The surface the binder covers belongs to the sensor histidine kinase TmoS from Calycomorphotria hydatis: a helical face with greasy patches and scattered charges, bordered by loops that add an acid, a lysine and a phenylalanine. The binder is an 89-residue minibinder of three helices. All structures and rankings here are a computer model's view of the interface, not laboratory results, and whether any version really binds is unknown.

Target sequence: MVENTPKVLVIEDDPAFRSLLQVALRKEYRVFVAKEGSEGYYKALDTEPDLVVVDSKMPGWNGLETVKMFRSNPHLQHIPIVMLTGDLSRKTIVEAVRLGVKDYVVKTQFSQTAFKAKLHNLLEKYGRLTPATNSVQPEPHFGTEEHSVKEQAEVVVNELIDNWD
Starting binder sequence: DKELKKFEKEMKIFEKLIAKFKSLDSKESKEILNRAIIIYNVAKVFLENLDDDTEEELRNTNKEIRKLLKKLARKYLAELEEEEEEEDQ

A model of the two together, with the target as the first chain:
């Protein structure tokens, strides 16, 4: 049942990645979504999420502006925040750390297993998980690295064009 | 499961083409490629959690990936044609 299920708020303007996050998380968490920073901020006041995932680049309030708003509100300032990014600039990372962002995920290196592990670890660290009497985590056999996978394949471009309806 | 195998085969083609197009180094090509990689990762999550809803989303997602990769293919082939013209000089 959802009463003890941690609440995760996802603030992401890209509908494809927003849908990815909902699908990846819906079996373990109560997932709330927002398409922009201001919507996410007000939804957080209403839902009181246990963790926030926020995209770094959004129209309107970008990710850092959104984090600033959360940190400026006493009701939201303690909520752990994970930032999503399409790329990382040193300036954005430094500012995110200053604002208390707890972790980040590079979208081009996204792994569902690694992402779920990050969220679980943060929720446990900040006392947002119900103590489990049984571990429900299967033992994963995945190596997880956030760097790109090296490739060795050669593919003829014409094959792609010919094989598409 | 015929549909599952079709998706898996298409996803492998996407992966190979993404790897091939990393050799394109214009700013525009890199932006298109990054989008394709992100959407490919979306498709992977839909495939890993396949049901009636995610199957429809996977079809739409793969359609977008095909569009992005076709743009990159045109750029790749245009660069090859330019190289042939220079070598013929």

Binder helix 2 supplies most of the modelled contacts. Its V42, V45 and F46 cover the target's F17, L20 and V23, its R35 pairs with the target's D14, and its N41 and N49 make hydrogen bonds. Binder helices 1 and 3 also reach the target's C-terminal stretch, around L160 and W164. This starting design is the first baseline.

The first step is I38->T, on binder helix 2. I38 lies against the target's F17, K107 and T108. The change ranks worse, and the baseline stays. T38 still meets F17 and K107 but loses T108, probably because threonine is smaller and covers less.

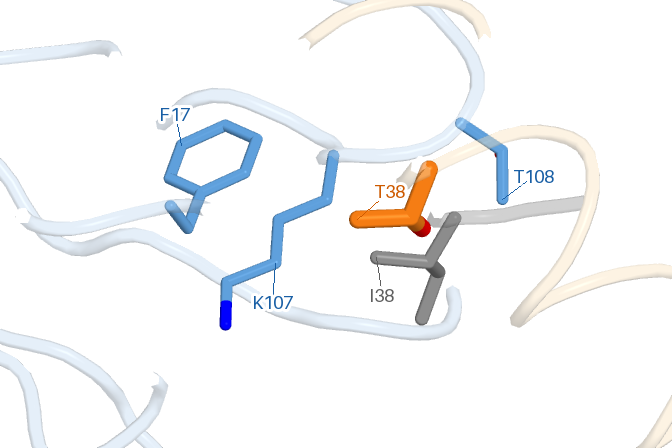
Close-up of I38->T with the target's F17, K107 and T108 in blue, the old side chain in gray and the new one in orange. The close-ups each come from a single predicted structure, whose polar contacts are dashed; the description keeps to bonds found in a majority of the models.

Next comes I13->V/A19->I/R35->H/E57->Q. In the baseline, binder R35 forms a salt bridge with the target's D14 and E57 hydrogen-bonds to S19, while I13 and A19 have no steady contact. The set ranks worse and is dropped. Q57 keeps its bond to S19, but H35 touches nothing steadily, and the binder shifts, bringing K70 to D165 and L80 to K150 and E154. Losing the charge pair with D14 may matter, though four changes together cannot settle it.

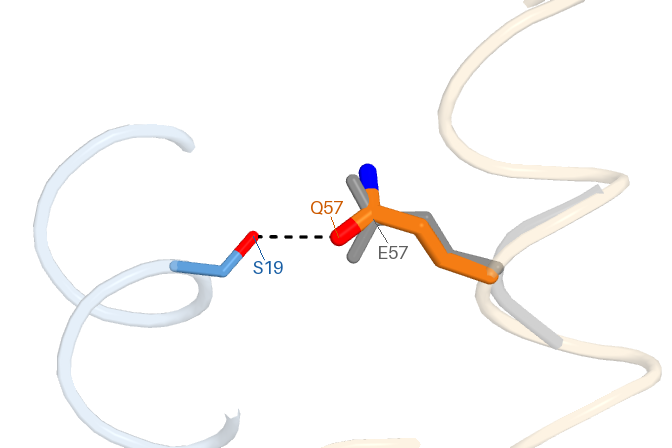
Close-up of E57->Q beside the target's S19.

The following step is N41->D alone. The side chain of N41, on binder helix 2, hydrogen-bonds to the target's backbone at K107 and T108. The change ranks far worse, so N41 remains. The model no longer places the complex with confidence, leaving no new contacts to read. The likely problem is a negative charge where a neutral amide had been bonding.

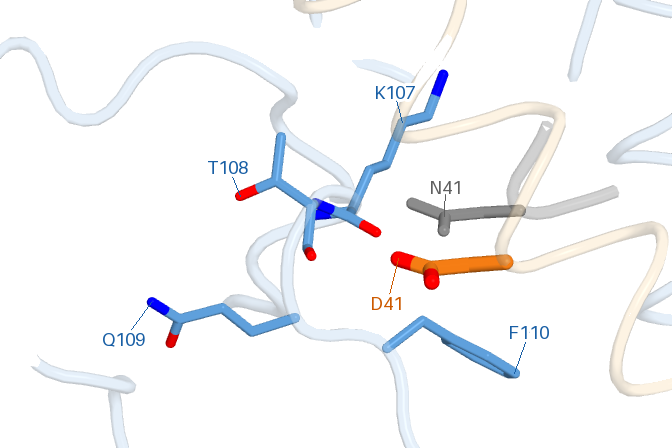
Close-up of N41->D near the target's K107, T108, Q109 and F110.

Position 38 returns with I38->N, again replacing the isoleucine that covers the target's F17, K107 and T108. It ranks far worse, and the baseline holds. No trustworthy placement emerges. Asparagine is both shorter and more polar than isoleucine, so it probably covers this patch poorly.

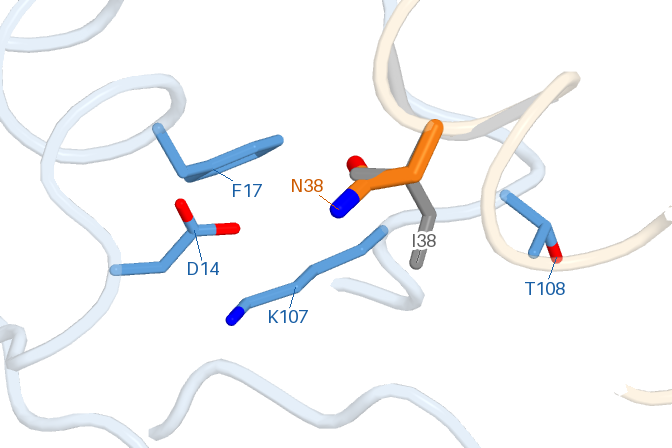
Close-up of I38->N, laid onto the earlier design's placement, with the target's D14, F17, K107 and T108.

Now four nonpolar binder residues change together: L17->F/F21->I/V45->R/F46->L. L17 and F21, on helix 1, meet the target's L160 and V157. On helix 2, V45 sits among L20, V23, A24, F110 and Q112, and F46 covers S19 and V23. The set ranks far worse and is not kept, with no reliable placement. A charged arginine in V45's mostly greasy surroundings is a plausible culprit, but the set does not isolate it.

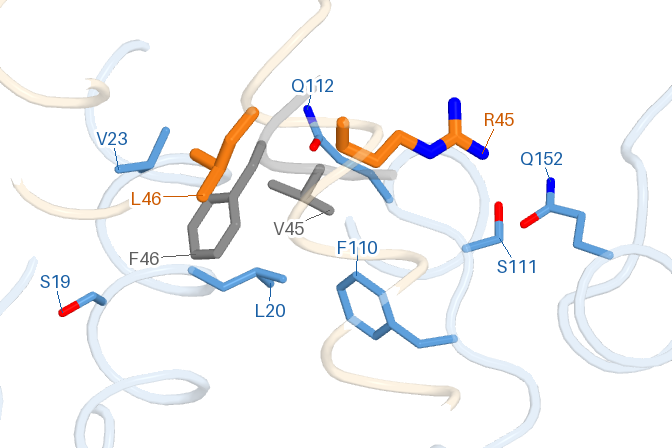
Close-up of V45->R/F46->L with the target's S19, L20, V23, F110, S111, Q112 and Q152.

T54->V is next, at binder helix 3, where T54 rests against the target's V23. It ranks better, and V54 joins the baseline. V54 makes light contact with V23 and R26. Binder D52 now leans on R26, while D51 loses its salt bridge there and V45 loses V23. Valine's less polar side chain may suit V23, but the contacts alone do not fully explain the gain.

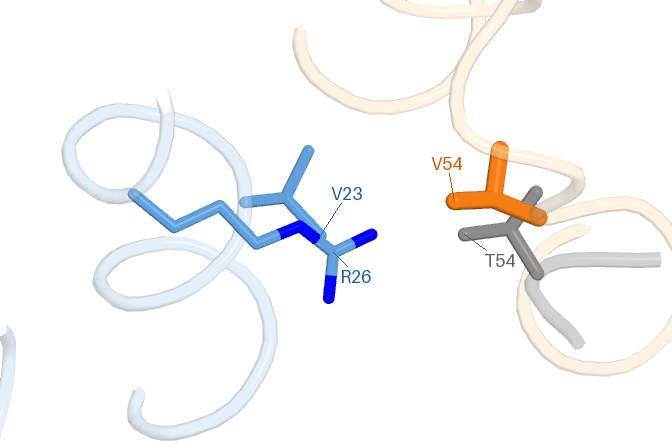
Close-up of T54->V with the target's V23 and R26.

L77->K follows, farther along binder helix 3. L77 touches the target's V157 and I161. The change ranks better, and K77 is carried forward. K77 hydrogen-bonds to N158 instead, and the D51 salt bridge with R26 returns as D52 lets go. A polar partner for the lysine may offset the lost greasy contact.

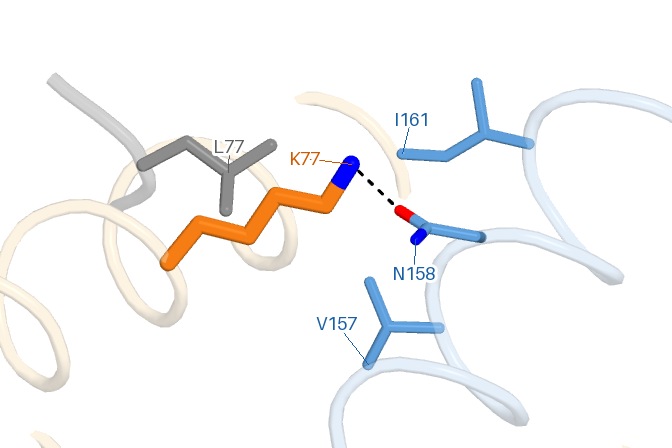
Close-up of L77->K with the target's V157, N158 and I161.

The next set is N41->L/F46->E/D51->P/Y76->A. In the baseline, binder N41 bonds to the K107 and T108 backbone and touches F110, F46 covers S19, L20 and V23, D51 pairs with R26, and Y76 meets A153. Together the changes rank far worse, and the baseline is unchanged. The modelled complex loses its clear arrangement. The set removes hydrogen bonds and a charge pair and puts an acid in a greasy spot; any of these could contribute.

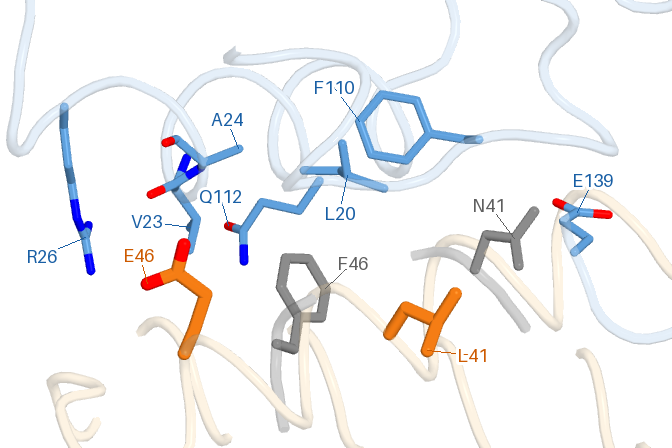
Close-up of N41->L/F46->E, laid onto the earlier design's placement, with the target's L20, V23, A24, R26, F110, Q112 and E139.

V42->I is a single change on binder helix 2, where V42 nestles against the target's A16, F17 and L20. It ranks far worse, so V42 stays. I42 touches the same three residues, yet the whole binder shifts: N41 leaves F110, I13 leaves L160, and D51 gives up R26. D52 picks up a backbone hydrogen bond to R26 and a salt bridge with K27. Isoleucine is bulkier, and the extra size is probably hard to fit here.

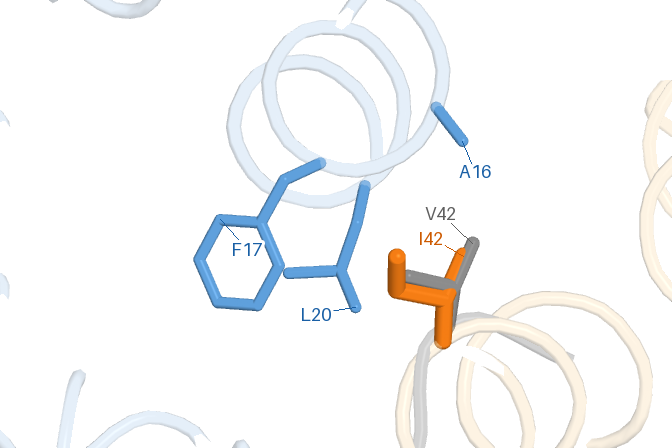
Close-up of V42->I with the target's A16, F17 and L20.

Attention moves to the outer helices with F14->Y/I18->V/K70->R/E87->L. Binder F14 and K70 touch the target's W164, I18 touches F142, and E87 pairs with K150. The set ranks far worse and is set aside. Y14, V18 and L87 find no steady contact, R70 only brushes L160, W164 and D165, and I13 loses L160. Removing E87's charge costs the pair with K150, but its share of the drop is unknown.

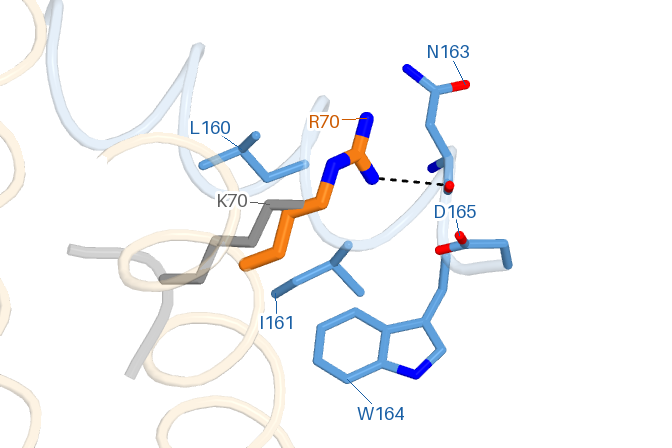
Close-up of K70->R with the target's L160, I161, N163, W164 and D165.

N34->K comes next, at a binder helix 2 residue resting against the target's T108. It ranks about the same as the baseline, which keeps N34. K34 exchanges T108 for a salt bridge with D87. Elsewhere, D52 pairs with K27, while D51 loses R26 and I13 loses L160. The new attraction of opposite charges may roughly balance what is lost.

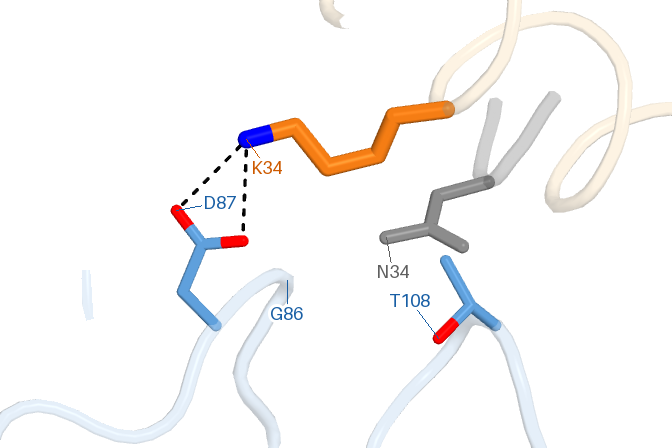
Close-up of N34->K with the target's G86, D87 and T108.

A further set is A19->K/I38->Q/I39->L/R66->K. Binder A19 grazes the target's F142 and G143, I38 covers F17, K107 and T108, I39 lightly meets D14 and A16, and R66 lies against W164. The set ranks better, and all four changes enter the baseline. Q38 keeps F17 and K107, L39 keeps a light touch on A16, and V45 gains A24. K19 and K66 have no steady contact, and I13, L17 and Y76 lose theirs. Glutamine is longer than threonine or asparagine, which may help it hold its patch, but the gain belongs to the set.

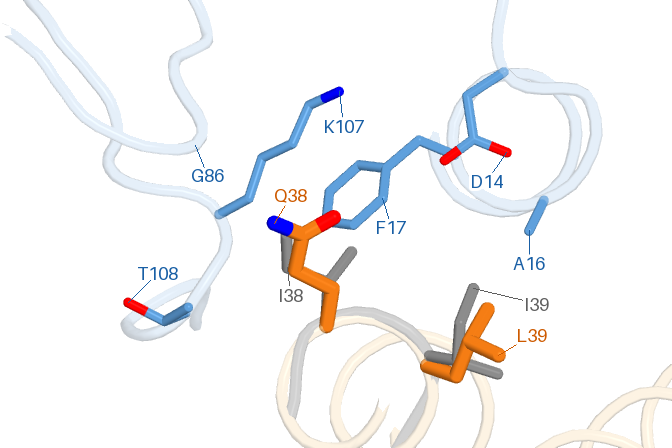
Close-up of I38->Q/I39->L with the target's D14, A16, F17, G86, K107 and T108.

The next combination is N41->H/V45->K/F46->I/E57->S. These binder residues hold, in turn, the K107 and T108 backbone plus F110; L20, A24, F110 and Q112; S19, L20 and V23; and a hydrogen bond to S19. The set ranks far worse, leaving the baseline alone. No dependable interface remains to examine. Lysine's charge fits poorly with V45's largely nonpolar neighbors, though the blame cannot be divided.

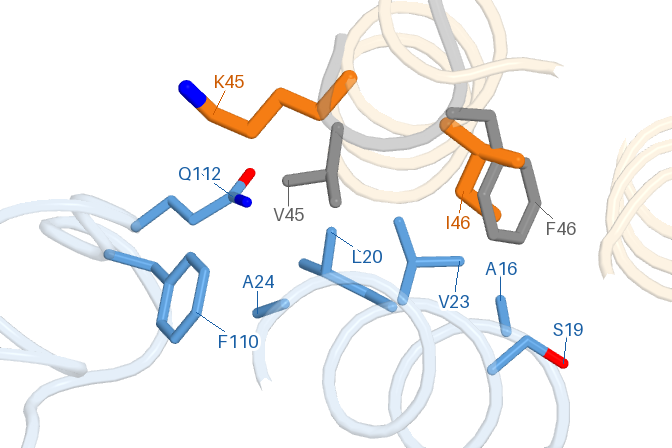
Close-up of V45->K/F46->I with the target's A16, S19, L20, V23, A24, F110 and Q112.

K30->R/R35->M/F46->S/N49->Q follows, all on binder helix 2. K30 has no steady contact, R35 pairs with the target's D14, F46 covers S19, L20 and V23, and N49 touches V23 and hydrogen-bonds to Q112. The set ranks far worse and is discarded, its placement uncertain. Methionine cannot supply R35's charge, and serine is far smaller than phenylalanine; either loss could hurt.

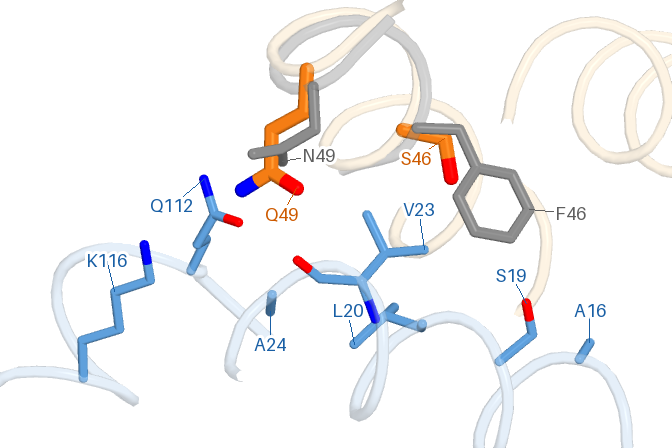
Close-up of N49->Q/F46->S, laid onto the earlier design's placement, with the target's A16, S19, L20, V23, A24, Q112 and K116.

The last step tests N49->D alone, against the same contacts with V23 and Q112. It ranks far worse, and N49 remains. D49 still meets V23 but loses the hydrogen bond to Q112, and V45 slips off A24. As at position 41, a negative charge seems a poor stand-in for the neutral amide.

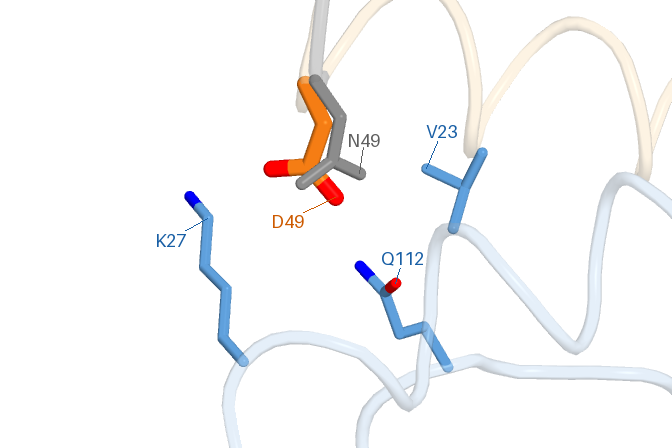
Close-up of N49->D, with the old binder laid onto the new placement, and the target's V23, K27 and Q112.

The overall best is therefore the baseline set by A19->K/I38->Q/I39->L/R66->K, on top of T54->V and L77->K. It ranks far better than the starting design, and its modelled interface is confident.

Final binder sequence: DKELKKFEKEMKIFEKLIKKFKSLDSKESKEILNRAIQLYNVAKVFLENLDDDVEEELRNTNKEIKKLLKKLARKYKAELEEEEEEEDQ

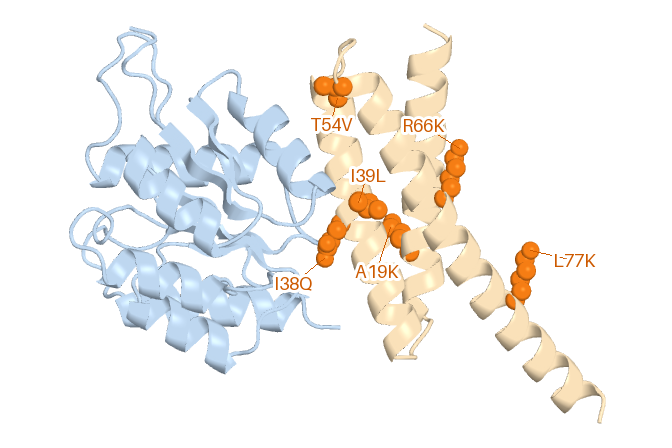
The whole final complex, with the target in pale blue, the binder in pale orange and the side chains that differ from the start as orange spheres.

The predictions favor a binder whose helix 2 carries the interface. At 41 and 49 they favor asparagine: aspartate alone ranks far worse at each, and the other replacements appear only in failing sets. Position 42 wants valine, since isoleucine alone ranks far worse. Position 45 sits in a mostly greasy pocket and probably wants a nonpolar side chain; both sets that put a positive charge there rank far worse. Phenylalanine at 46 looks worth keeping, though its replacements were never tested alone. Arginine at 35 offers a charge for the target's D14, and both sets without it lose ground. Position 38 needs reach: isoleucine serves, glutamine sits in a set that ranks better, and the shorter threonine and asparagine do worse. Valine suits 54, while 34 tolerates asparagine or lysine. Glutamate at 57 keeps a bond to S19, but no step isolates its value. What to avoid, above all, is an acid in place of the amides at 41 and 49, or extra bulk at 42.